The target is the 16S rRNA (guanine(966)-N(2))-methyltransferase RsmD from Aerococcaceae.

Target sequence: MRVVAGKYGSRPLKAVPGQNTRPTTDKIKESIFNLLGSRCQSGIVLDLYGGTGGLAIEAVSRGMDHAVICEKHRAAIATIKHNIEMTKETERFTLLAGDNYASLKKYQTAHPTVIFDLILIDPPYKREKIVEDIKWLGQHGFINQDTTIMCETDNETTLPETINQWTKYREKQYGLTLIHLYEWEDEVE

Starting minibinder: QPEFKDPWFREILEMLRPYLLQMPEDDQALVERTMRTGQFALLSDEDKDRFLDLMNRLFDAHEAAQ

All structures and binding outcomes described here are computed, not measured.

Problem: Binder Gly38 grazes target Thr21, and binder Asn56 rests against target Arg74, hydrogen-bonding to its backbone. What comes of Gly38 to Ser with Asn56 to Asp?

Solution: The pair is predicted to be helpful, and this design becomes the incumbent, the base for further replacements. Asp56 keeps the old contacts and adds a hydrogen bond to target His73, while Ser38 bonds backbone to backbone with target Asn20. Either could account for the gain.

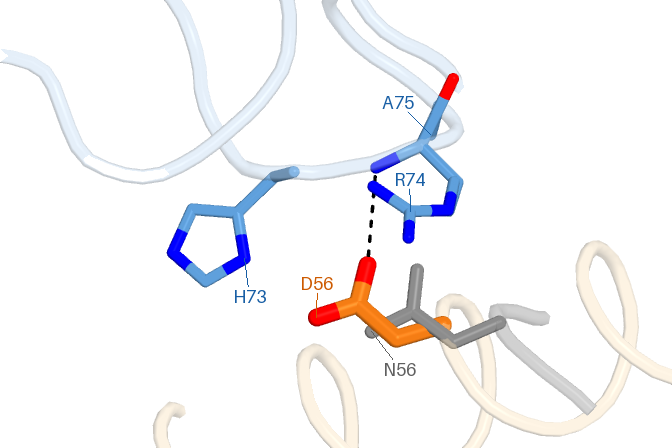
Asn56 to Asp, with the old side chain gray, the new one orange, and target His73, Arg74 and Ala75 blue. Throughout, dashed lines are the polar contacts of just the one model drawn; the text goes by what most predictions agree on, which may be fewer bonds.

Problem: Binder Phe9 lies along the target loop from Ala15 to Gln19, Ser38 bonds to target Asn20, Leu52 touches target His73, and Glu25 has no lasting contact. What about Phe9 to His, Glu25 to Pro, Ser38 to Gly and Leu52 to Glu?

Solution: Together they are predicted to be very harmful. His9 bonds to the target's Ala15 backbone but packs only against Pro17. Gly38 loses target Asn20, which binder Glu52 picks up. The new hydrogen bonds probably cannot repay the lost packing.

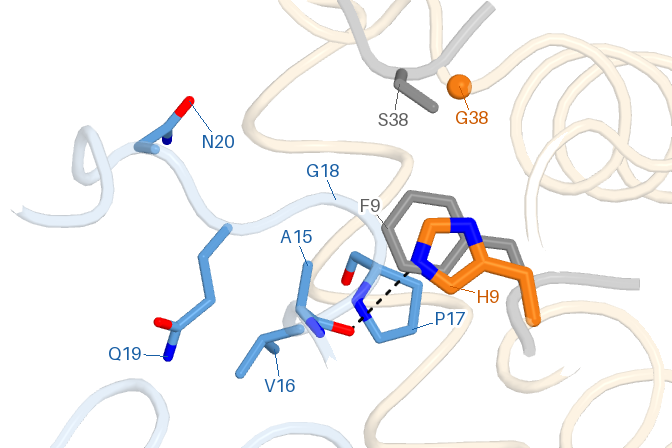
Phe9 to His and Ser38 to Gly, beside target Ala15 through Asn20.

Problem: Binder Trp8 contacts target Lys14, Ala15 and His82, and Phe59 covers target Arg74, Ala75 and Ala78. Binder Gln39 brushes target Gly18, and Lys48 meets target Tyr125. How do Trp8 to Leu, Gln39 to Thr, Lys48 to Asp and Phe59 to Ile fare?

Solution: This set is predicted to be severely harmful, leaving no reliable placement for the binder. Removing two aromatic side chains from the interface is a plausible cause.

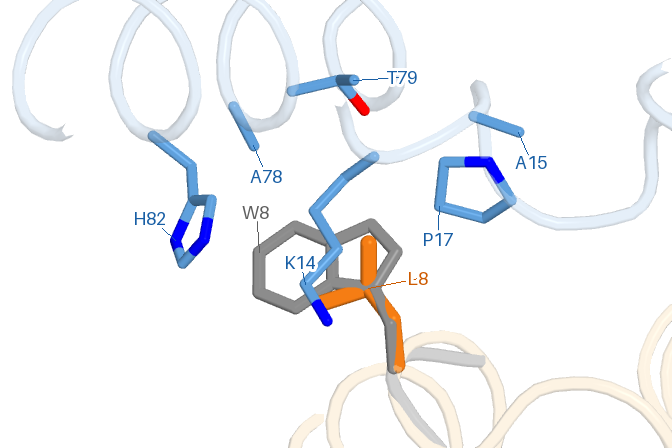
Trp8 to Leu, overlaid on the earlier pose near target Lys14, Pro17, Thr79 and His82.

Problem: Binder Phe40 contacts target Gly18 and Gln19, Leu52 touches target His73, Asp56 bonds to target His73 and Arg74, and Glu63 just reaches that arginine. What follows from Phe40 to Arg, Leu52 to Phe, Asp56 to Ser and Glu63 to Leu?

Solution: The combination is predicted to be highly harmful. No dependable complex emerges, so the new contacts are unknown. Disturbing two target patches at once may be too much.

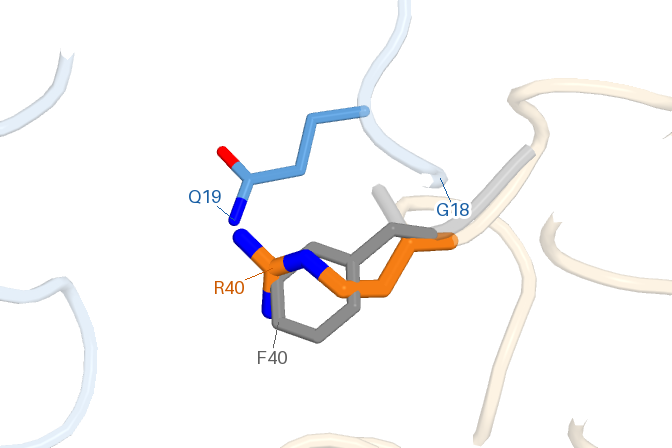
Phe40 to Arg, overlaid on the earlier pose beside target Gly18 and Gln19.

Problem: Binder Phe9 lines target Ala15 through Gln19, while binder Asp49 has no steady partner. What do Phe9 to Arg and Asp49 to Trp do?

Solution: They are predicted to be very harmful, and the binder's position becomes uncertain. A flexible, charged arginine probably substitutes poorly for a flat ring against this loop, though Trp49 may share the blame.

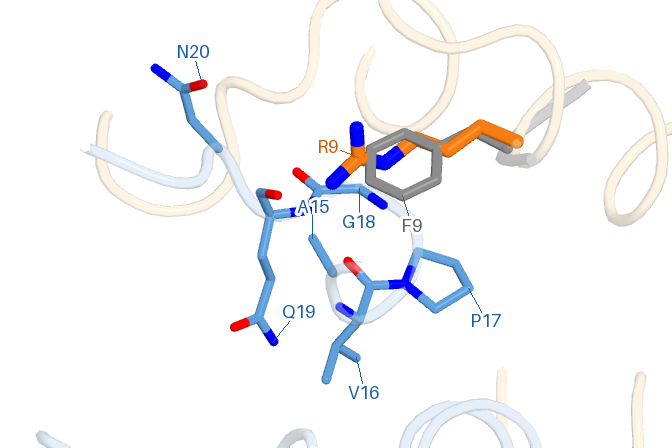
Phe9 to Arg, overlaid on the earlier pose along target Ala15 through Asn20.

Problem: Binder Asp56 hydrogen-bonds to target His73 and the backbone of target Arg74. What happens with Asp56 to Trp alone?

Solution: This one replacement is predicted to be strongly harmful, with no trustworthy binding arrangement. The bulky indole cannot accept hydrogen bonds as aspartate or asparagine can, and it may crowd the site.

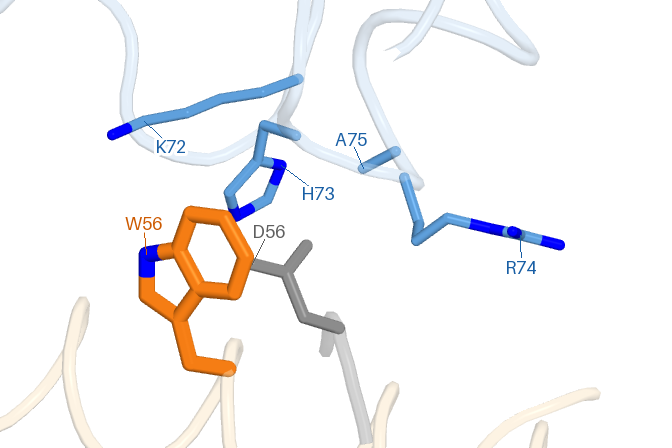
Asp56 to Trp, beside target Lys72, His73, Arg74 and Ala75.

Problem: Binder Phe9 covers target Ala15 through Gln19, Thr34 skims target Gly18, Ser38 bonds to target Asn20, and Ala41 makes no regular contact. How does a design with Phe9 to Trp, Thr34 to Ile, Ser38 to Gly and Ala41 to Asp compare?

Solution: These replacements are predicted to be helpful, and all pass into the new incumbent. Trp9 extends the packing to target Asn20 and bonds to the target's Ala15 backbone. Ile34 rests on target Gly18, Gly38 keeps the backbone bond, and Asp41 lightly touches target Asn20 and Arg22. Tryptophan's pairing of a broad ring with a hydrogen-bond donor may explain the gain, but its share is not isolated.

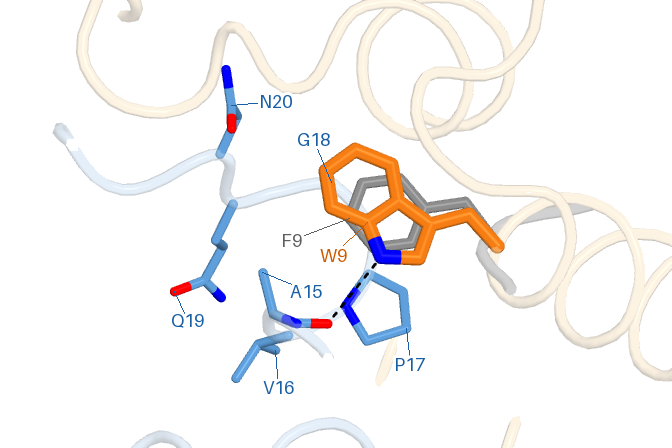
Phe9 to Trp, along target Ala15 through Asn20.

Problem: Binder Trp8 now sits among target Lys14, Pro17, Ala78, Thr79 and His82. Binder Lys5 touches target Asn20, Asp41 grazes target Asn20 and Arg22, and Leu52 meets target His73. What of Lys5 to Asp, Trp8 to Arg, Asp41 to Ala and Leu52 to Arg?

Solution: The change is predicted to be very harmful, and the binder cannot be placed with confidence. Arg8 would remove a broad ring and bring positive charge near target Lys14, which may contribute.

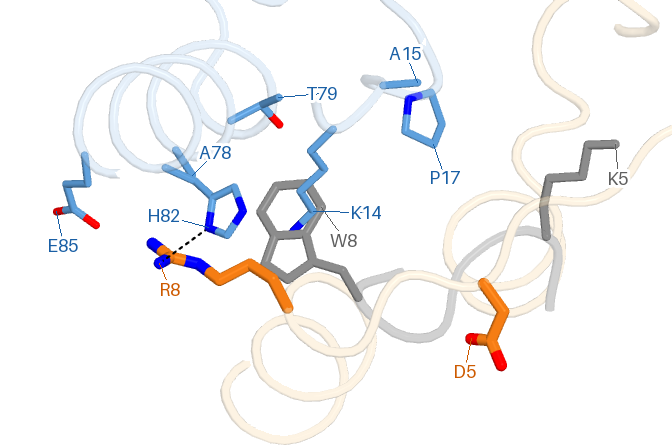
Trp8 to Arg and Lys5 to Asp, with target residues including Lys14, His82 and Glu85.

Problem: Binder Trp8 spans the target's Lys14 loop and His82 helix, while binder Phe51 only brushes target Pro17 and Gly18. What results from Trp8 to Ala and Phe51 to Leu?

Solution: Shrinking both is predicted to be severely harmful, and no convincing complex forms. A methyl group at position 8 is probably too small to bridge loop and helix.

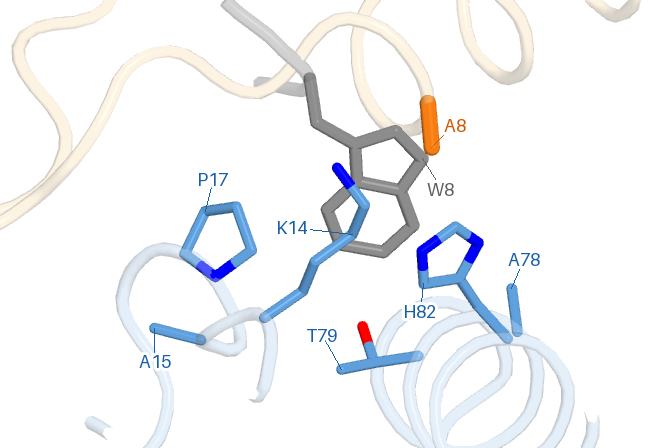
Trp8 to Ala, among target Lys14, Pro17, Ala78, Thr79 and His82.

Problem: Binder Trp8 bridges that loop and helix, and Trp9 runs along target Ala15 through Asn20. How do Trp8 to Tyr and Trp9 to His perform?

Solution: Although both remain aromatic, the pair is predicted to be very harmful. Tyr8 retains only target Lys14 and His9 only target Pro17, and binder Asp6 loses its salt bridge to that lysine. Ring area appears to matter.

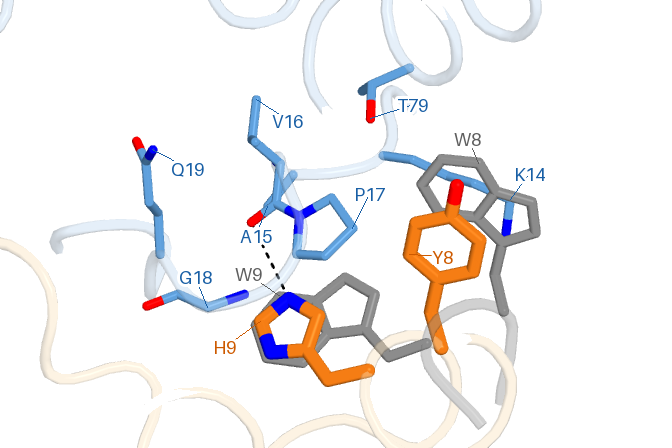
Trp9 to His and Trp8 to Tyr, near target Lys14 through Gln19 and Thr79.

Problem: Binder Ile34 rests on target Gly18. What is the effect of Ile34 to Thr?

Solution: The reversion is predicted to be helpful and gives a new incumbent. Thr34 touches the same glycine, so the contacts do not explain the gain. Ile34 evidently came along earlier in a group that did not need it.

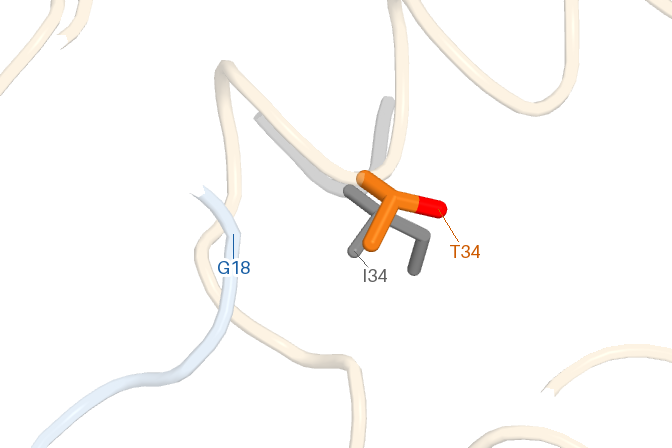
Ile34 to Thr, beside target Gly18.

Problem: Binder Trp8 and Trp9 hold the target's Pro17 loop, with Trp8 also on its helix. Binder Leu52 touches target His73, and Lys5 now lacks a steady contact. What about Lys5 to Asp, Trp8 to Phe, Trp9 to Gln and Leu52 to Gln?

Solution: This group is predicted to be highly harmful, and the binder shifts. Phe8 loses target Pro17 and Ala78 while gaining Ala15 and Val16, and Gln52 bonds to the target's Gly18 backbone. Gln9 keeps the bond to target Ala15 but packs against Pro17 alone, so reduced loop coverage is a likely cost.

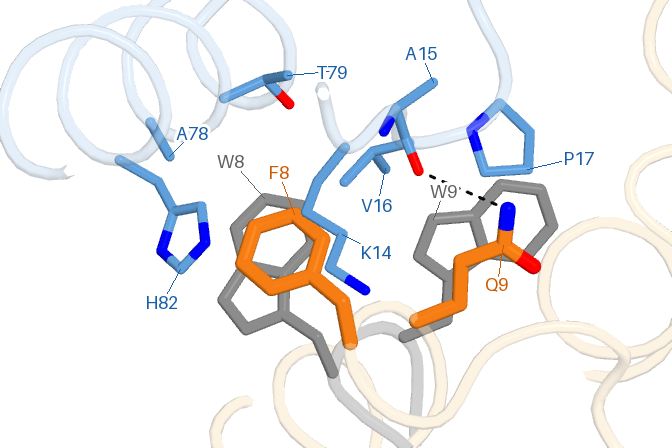
Trp8 to Phe and Trp9 to Gln, with target Lys14 through Pro17, Ala78, Thr79 and His82.

Problem: The binder's two tryptophans contact the target's Pro17 loop, its Lys48 leans on target Tyr125, and its Met23 has no lasting partner. What comes of Trp8 to Phe, Trp9 to Gln, Met23 to Tyr and Lys48 to Arg?

Solution: These are predicted to be very harmful. Phe8 keeps only target Lys14, Thr79 and His82, Arg48 scarcely reaches the tyrosine, and Tyr23 finds no partner. Gln9 bonds to the backbones of target Ala15 and Gly18, apparently too little to offset lost packing.

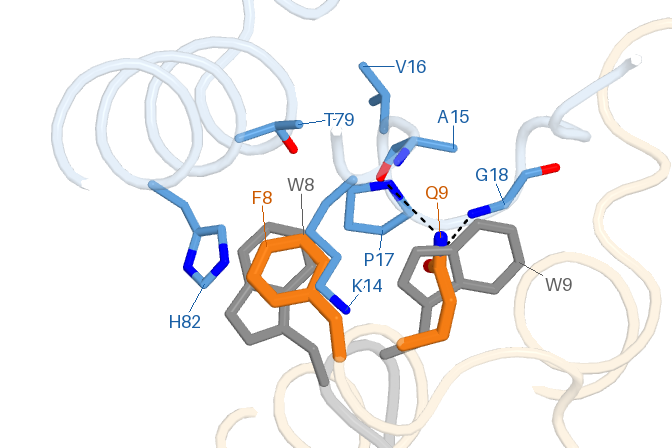
Trp8 to Phe and Trp9 to Gln, with target Lys14 through Gly18, Thr79 and His82.

Problem: Binder Trp8 touches target Lys14, Pro17, Ala78, Thr79 and His82. What does Trp8 to Phe do by itself?

Solution: Even alone, it is predicted to be strongly harmful. Phe8 misses target Pro17 and Ala78, and neighbouring Trp9 loses target Gly18 through Asn20 while gaining Ala75. The larger ring seems both to fill its own site and to keep its neighbour aligned.

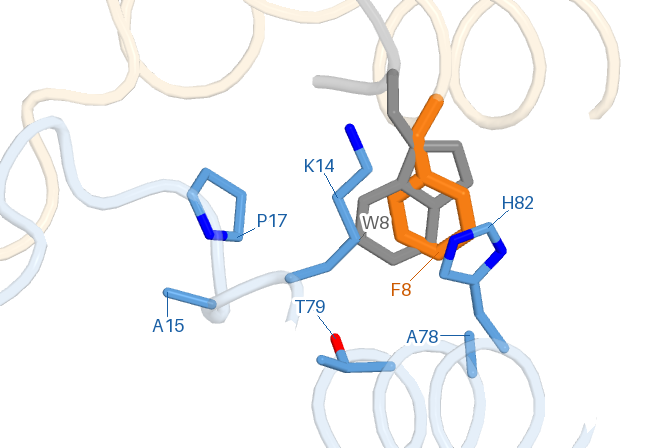
Trp8 to Phe, among target Lys14, Pro17, Ala78, Thr79 and His82.

Problem: Binder Trp8 and Trp9 cover the target's Pro17 loop, Leu52 meets target His73, and Asp56 bonds to target His73 and Arg74. How do Trp8 to Tyr, Trp9 to Gln, Leu52 to Glu and Asp56 to Asn fare?

Solution: The set is predicted to be very harmful. Tyr8 bonds to target Thr79, and Gln9 to the backbones of target Ala15, Val16 and Gly18, but loop packing dwindles. Glu52 still touches target His73, while Asn56 loses the bond to it. Added polar contacts again seem a poor trade for indole surface.

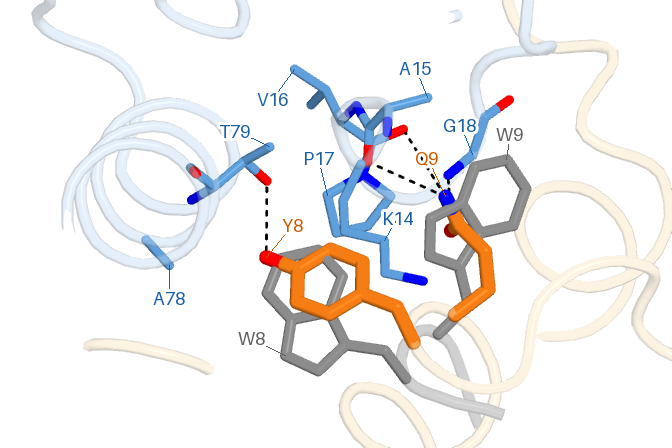
Trp8 to Tyr and Trp9 to Gln, with target Lys14 through Gly18, Ala78 and Thr79.

The best design is the incumbent produced by Ile34 to Thr. It is predicted to be far better than the start, from which it differs by Phe9 to Trp, Ala41 to Asp and Asn56 to Asp.

Final sequence: QPEFKDPWWREILEMLRPYLLQMPEDDQALVERTMRTGQFDLLSDEDKDRFLDLMDRLFDAHEAAQ

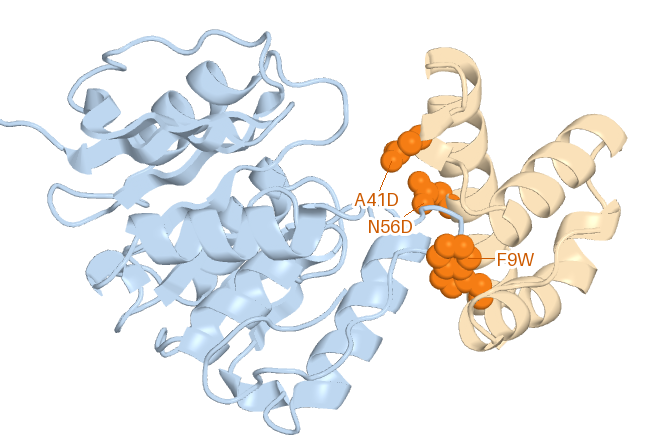
The final complex, with the target pale blue, the binder pale orange, and side chains that differ from the start as orange spheres.

The predictions favor adjacent tryptophans on the binder: Trp8 between the target's Pro17 loop and His82 helix, and Trp9 along target Ala15 through Asn20. The evidence is direct for Trp8, whereas position 9 changes only alongside others. They also favor a compact hydrogen-bonding side chain, Asp56, beside target His73 and Arg74, and threonine over isoleucine at binder position 34.

Supporting contacts, not tested individually, include backbone bonds from binder Gly38 and Phe40 to the target loop, and binder Phe59 against the target helix. Binder Asp6, Asp41, Asp49 and Asp60 form salt bridges with target Lys14, Arg22, Lys126 and Arg74, respectively. The predictions argue against smaller or charged residues at binder positions 8 and 9, a bulky ring at 56, and giving up broad packing for extra hydrogen bonds.